Interviewer: Which surface does this minibinder cover on its target, a Streptomyces sortase?

Target: MSLRTTQVIVPAGTAPTFSATTASDTMEVGDRLFAVYRSAHSATVTVTVLGEQVLENGDVAPNKSYTLAIGSTTMQEKWIPLFKSYHDATTGLATITCSPLDATITMAVVRR

Starting binder: SVTMKVQVKFNPEETMLDIFDRLLDQGFETVIERRGNVLEVEADNPNMSDDEERAVMKAILEDLGLEIIEEN

The predicted pose of the binder on its target:
Amino acid sequence: MSLRTTQVIVPAGTAPTFSATTASDTMEVGDRLFAVYRSAHSATVTVTVLGEQVLENGDVAPNKSYTLAIGSTTMQEKWIPLFKSYHDATTGLATITCSPLDATITMAVVRR
Amino acid sequence: SVTMKVQVKFNPEETMLDIFDRLLDQGFETVIERRGNVLEVEADNPNMSDDEERAVMKAILEDLGLEIIEEN
């Protein structure tokens, strides 16, 4: 489990730093925060935002899964908004899992 | 949920943020895949049918001046 720091992006500034995903990454949630994923891996990658909110009826919110396209020569990236409802009640952080793992599967958490 | 591809002429990152904001205002949960100046917008509103989602989504994207190049 790895905490990802939020990087503020400005149009004229430095591009965010992307690092290899872990099996479970944690990050800040909020308005205009995004988890951005890139993959050059030869197989489809699944990232899953864990449902953390306990609903009024006692059920846990469902997980939400997204696939990352198989890598290509054109940069492909997926932007997933980090809604406040994704936070764990204890830590205040969201959790996104990644399977499989490979050095070419990277992510960054950004705020715009 | 509904997916649409749009062609963006300028500033794909700013356009993507505008799309996120406009769809959120209408109750959508949105994910966007970017490939250069093409954005694949996938959005879901549990309070709408797929036909309603498509109509609202199309109206928003067209109001933003975007060329919709694919719908599902």

Designer: It covers an exposed strand edge and the hydrophobic patch beside it. The binder's second strand pairs with the backbone of target E77 and W79, while its first helix lies over target F34, W79 and P81. Target K64, K78 and R112 supply positive charges nearby. All structures and binding effects here are computed, and none is measured. Each mutant is compared with the reference, meaning the best design so far.

Interviewer: What does V31->F do on the binder's pairing strand?

Designer: Computed binding goes down. Binder V31 rests against target Y66 and K78, whereas the mutant has no reliable docked position. Valine suits a strand, and a phenyl ring may be too bulky here.

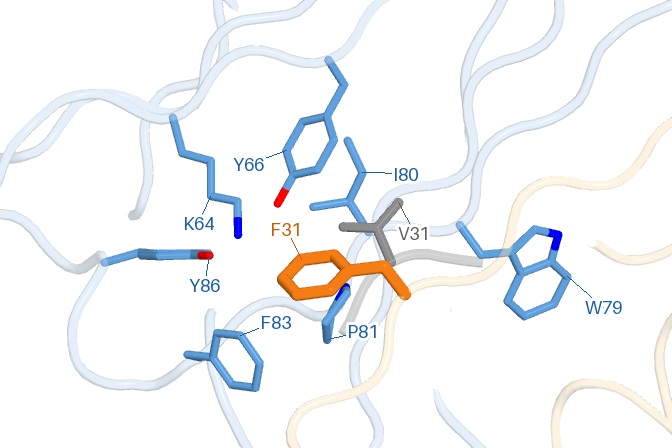
V31->F near target Y66, I80 and P81, with the old side chain gray, the new one orange and target residues blue. These views use one predicted model apiece and draw its polar contacts as dashes; the text counts only contacts that most of the models share.

Interviewer: And F20->A, in the helix?

Designer: It is predicted to impair binding. The binder's ring lies against target F34, W79 and P81, and with alanine the complex becomes uncertain. A methyl group presumably leaves too much of that patch uncovered.

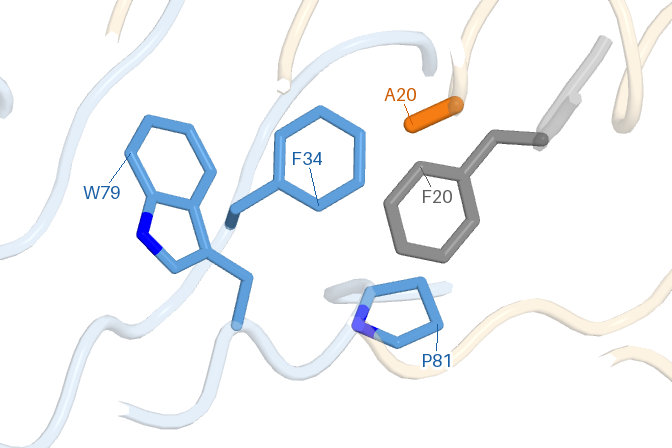
F20->A beside target F34, W79 and P81.

Interviewer: What about E33->Y/R35->Y?

Designer: The predicted effect is strongly negative. Binder E33 forms a salt bridge with target K78, and binder R35, in the following loop, leans on target Q76. With both tyrosines, no dependable arrangement emerges. Large rings may fit this polar stretch poorly, but neither substitution can be blamed individually.

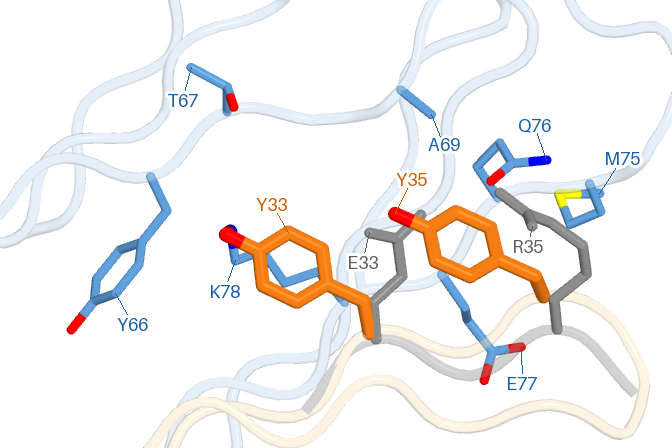
E33->Y/R35->Y with target M75, Q76, E77 and K78.

Interviewer: How does F20->V/V31->L fare?

Designer: Computed binding drops. Binder V20 touches only target F34, losing W79 and P81. Binder L31 keeps target Y66 and K78 and adds I80, and salt bridges appear from binder E13 to target R38 and binder D25 to target R32. Those gains may not repay the missing ring, though the two substitutions aren't separated.

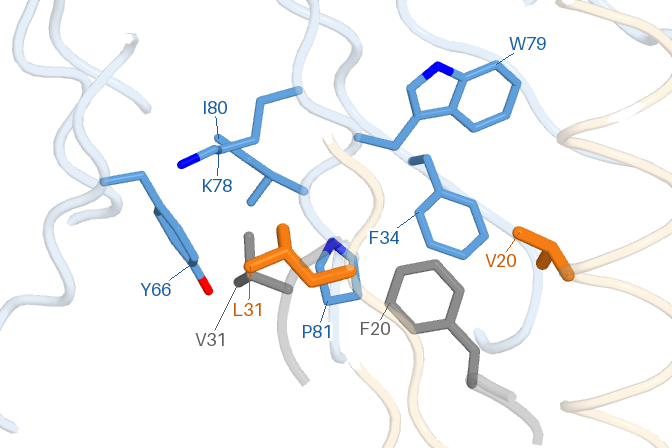
F20->V/V31->L among target F34, Y66, K78, W79, I80 and P81.

Interviewer: What happens with the charge reversal E14->K?

Designer: It is predicted to weaken binding. In the helix, binder E14 pairs with target R112, while lysine finds no lasting partner, plausibly because it now shares the arginine's charge. Binder R34 also loses its salt bridge to target E77, although binder L24 gains contact with target F83.

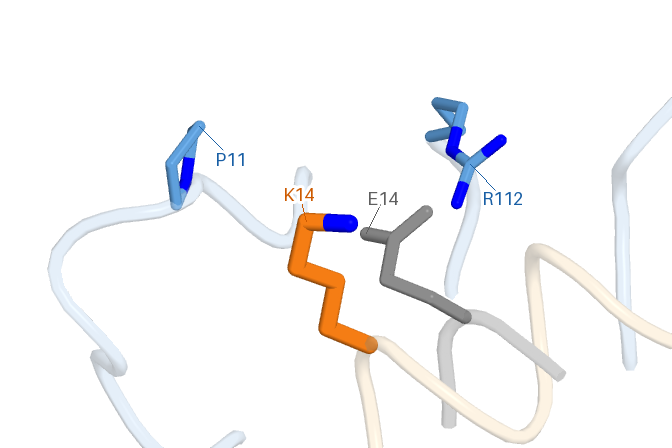
E14->K near target P11 and R112.

Interviewer: And E13->A/E14->T, which removes both acids?

Designer: The predicted effect is negative. Binder E13 no longer sits near the like charge of target E77, but binder E14's bridge to target R112 goes too, and neither new residue holds a contact. Binder F20 also loses target P81, and binder R34 its bridge to target E77. These losses seem to outweigh any relief from repulsion.

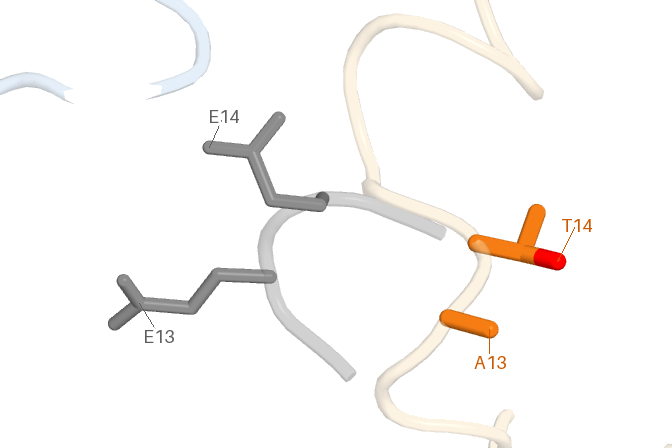
E13->A/E14->T, with the old binder laid onto the new pose and no target residue close enough to draw.

Interviewer: What comes of R34->F/G36->P?

Designer: Computed binding falls sharply. Binder R34 meets target E77 through both a backbone hydrogen bond and a salt bridge, and binder G36 only grazes target M75. The mutant's placement is uncertain. Phenylalanine cannot pair with the acid, and proline may distort the loop, so either could be responsible.

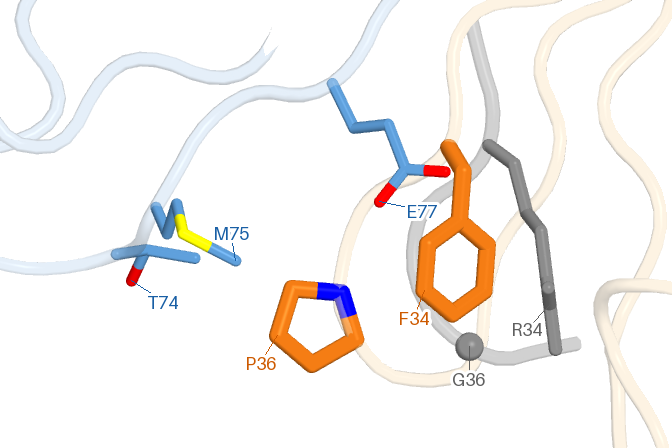
R34->F/G36->P beside target T74, M75 and E77.

Interviewer: What about L17->F/E33->N?

Designer: Computed binding goes up, and this mutant becomes the reference. In the helix, binder L17 touches target F34 and R112; phenylalanine keeps both and reaches I9 and W79. On the strand, binder N33 gives up the salt bridge to target K78 but still lies against it, and also meets Q76. Broader hydrophobic coverage is a plausible explanation, although the credit belongs to the pair.

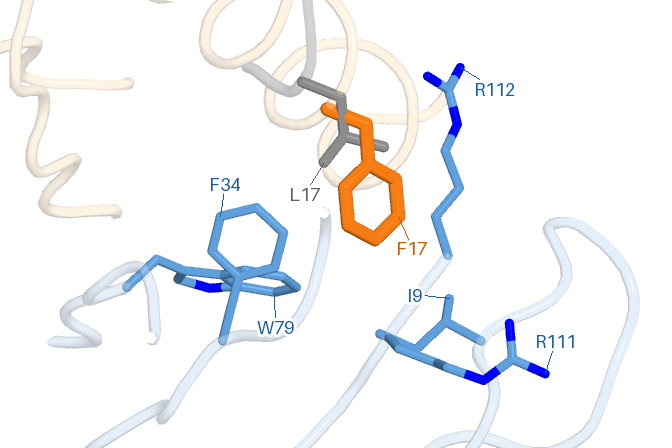
L17->F among target I9, F34, W79 and R112.

Interviewer: And E13->R/L24->E?

Designer: The predicted effect is positive, so both are carried forward. Binder E13 rests on target W79, whereas arginine reaches target P11 and hydrogen bonds to the backbone of target V10 and G13. Binder position 24 has no persistent contact before or after. The arginine's reach may explain the gain, but it isn't tested alone. There are apparent costs too: binder F17 loses target F34, binder D21 loses a bridge to target R32, and binder R34 comes near target R38, another positive charge.

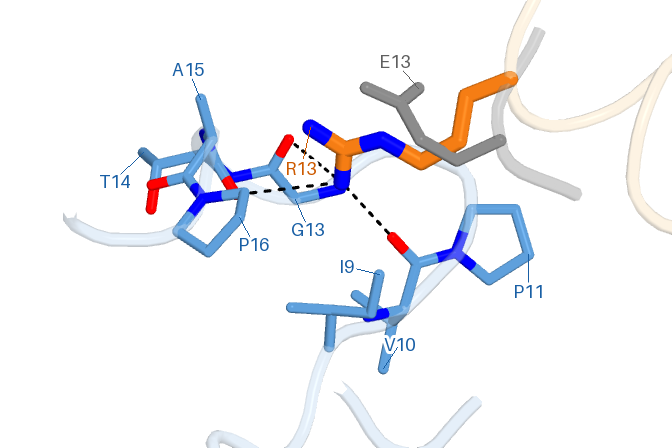
E13->R near target V10, P11 and G13.

Interviewer: What does F20->D do?

Designer: It is predicted to impair binding severely. The reference's ring sits on target F34 and W79, and the aspartate mutant has no trustworthy pose. Burying a carboxylate against aromatic rings would cost it its surrounding water with little in return.

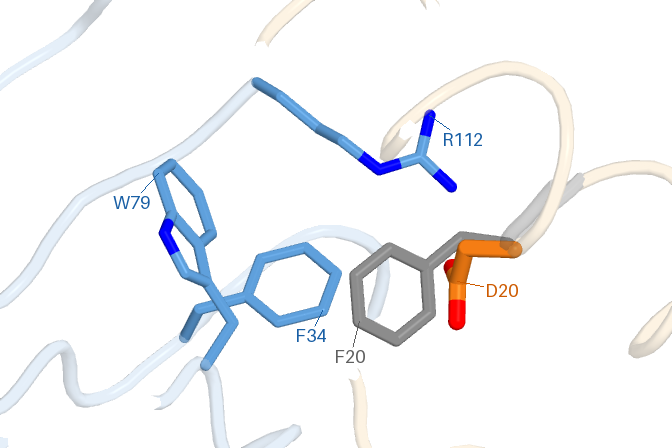
F20->D laid onto the earlier design's pose, beside target F34, W79 and R112.

Interviewer: How about M16->L, also in the helix?

Designer: It is predicted to improve binding, and it joins the reference. Both side chains lie against target W79, so the contacts don't explain the gain. Leucine is less flexible and favors helices, which might help.

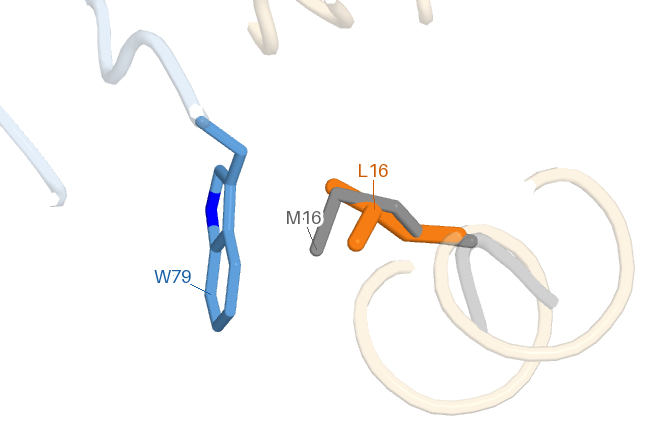
M16->L against target W79.

Interviewer: What is the effect of I32->K?

Designer: Computed binding goes down steeply. Binder I32 shares a backbone hydrogen bond with target W79, and with lysine the docking is no longer dependable. Lysine has the same backbone groups, so the loss may come from removing a branched, hydrophobic side chain that steadies the strand.

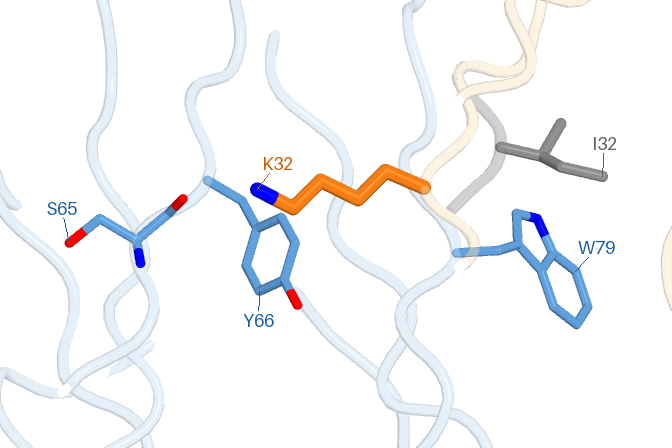
I32->K laid onto the earlier design's pose, near target S65, Y66 and W79.

Interviewer: And F20->R?

Designer: The predicted effect is very negative. The ring's contacts with target F34, W79 and P81 give way to an unresolved complex. Together with alanine, valine and aspartate, this suggests the site needs a large hydrophobic side chain and accepts neither charge.

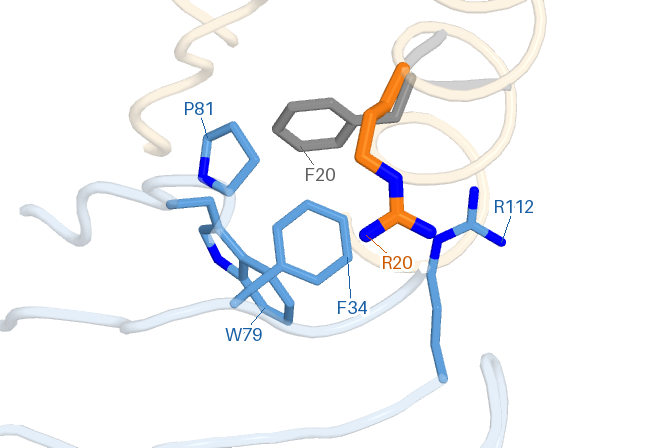
F20->R laid onto the earlier design's pose, with target F34, W79, P81 and R112.

Interviewer: What about N33->K?

Designer: It is predicted to impair binding greatly. Binder N33 lies against target K78, and the lysine mutant cannot be placed with confidence. Repulsion between the lysines is a likely reason, since both glutamate and asparagine are accommodated here.

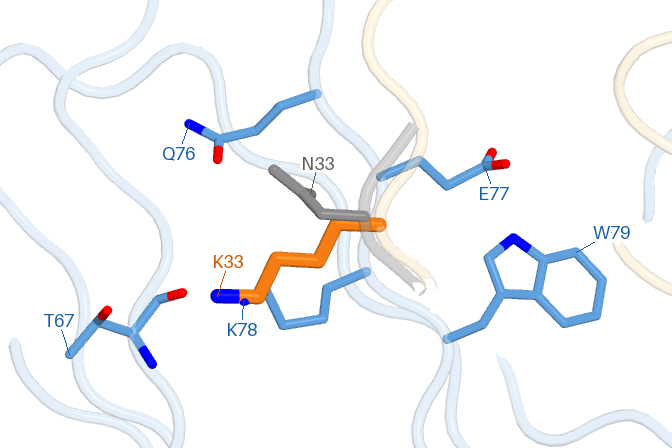
N33->K laid onto the earlier design's pose, near target Q76, E77 and K78.

Interviewer: How does R13->M/V31->S turn out?

Designer: Computed binding declines. Binder M13 keeps target W79 but loses P11 and the hydrogen bonds to target V10 and G13. Binder S31 keeps target Y66 but loses K78. Binder F17 regains target F34, while binder E14 leaves target P11. Both substituted sites hold less of the target, so either may contribute.

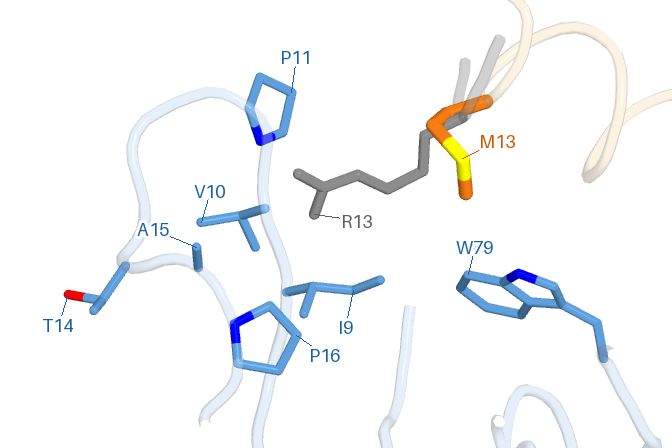
R13->M near target V10, P11 and W79.

Interviewer: And R34->N?

Designer: Computed binding rises, making this the reference. Binder N34 keeps the backbone pairing with target E77, replaces the salt bridge with a hydrogen bond, and puts no positive charge near target R38. Binder N33 gains a hydrogen bond to the backbone of target E77. Binder R13 now forms the salt bridge with that glutamate, leaving target V10 and G13 and itself approaching target R38, while binder F17 loses target I9. The smaller amide may allow a closer fit along the strand.

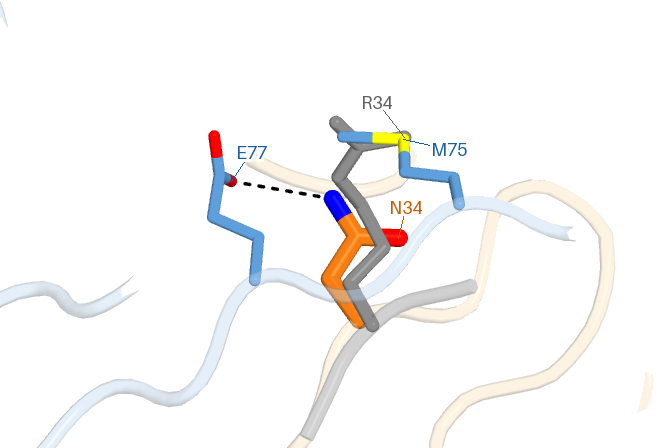
R34->N beside target M75 and E77.

Interviewer: What does R35->D do?

Designer: The predicted effect is heavily negative. Binder R35 lies along target M75 and Q76 and hydrogen bonds to the M75 backbone, whereas aspartate retains only Q76. Binder N33 and N34 each lose a hydrogen bond to target E77, although binder F17 regains target I9. The long arginine appears to secure this end of the strand pairing.

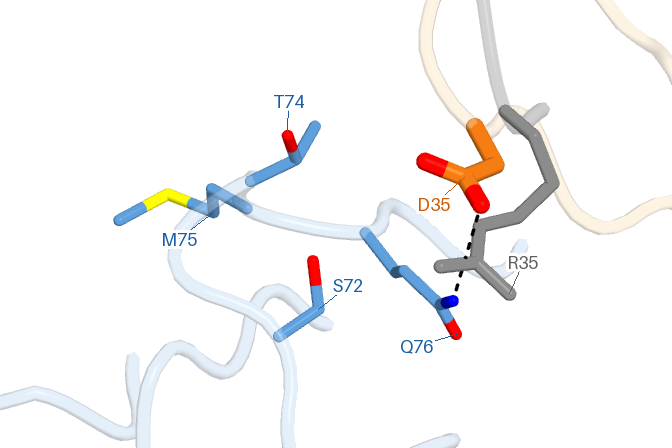
R35->D near target S72, T74, M75 and Q76.

Interviewer: Which design comes out best overall?

Designer: The one carrying E13->R/M16->L/L17->F/L24->E/E33->N/R34->N. Its predicted binding is far better than the starting design's, and its interface is modelled with confidence.

Final binder: SVTMKVQVKFNPRETLFDIFDRLEDQGFETVINNRGNVLEVEADNPNMSDDEERAVMKAILEDLGLEIIEEN

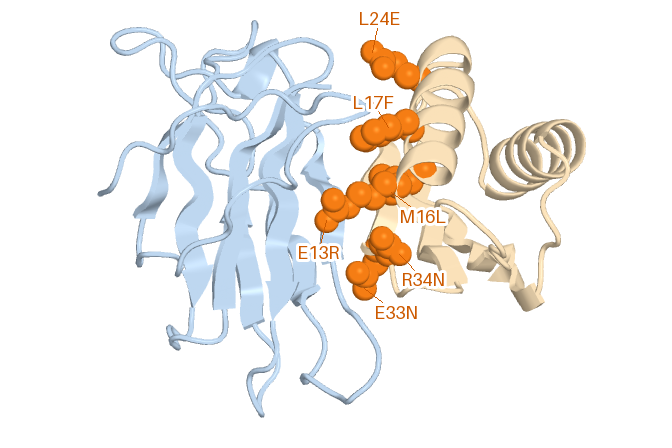
The final complex, with the target pale blue, the binder pale orange and side chains that differ from the start as orange spheres.

Interviewer: So what does this target want from a binder?

Designer: The predictions favor a strand paired with the backbone of target E77 and W79, beside a helix covering the aromatic patch. On the helix, they favor binder F20 over target F34, W79 and P81, with binder L16 and F17 also against that tryptophan. Binder R13 pairs with target E77. An acid facing target R112 looks useful too, a role held by binder E14 at the start and binder D21 at the end.

Along the strand, they favor binder E29 opposite target K64, branched hydrophobic residues at binder 31 and 32, small amides at 33 and 34, and then arginine at 35 reaching target M75. They disfavor a small or charged residue at binder 20, phenylalanine at 31, lysine at 14, 32 or 33, and aspartate at 35. Aromatic rings at binder 33 to 35 also look unpromising, though they appear only in double mutants.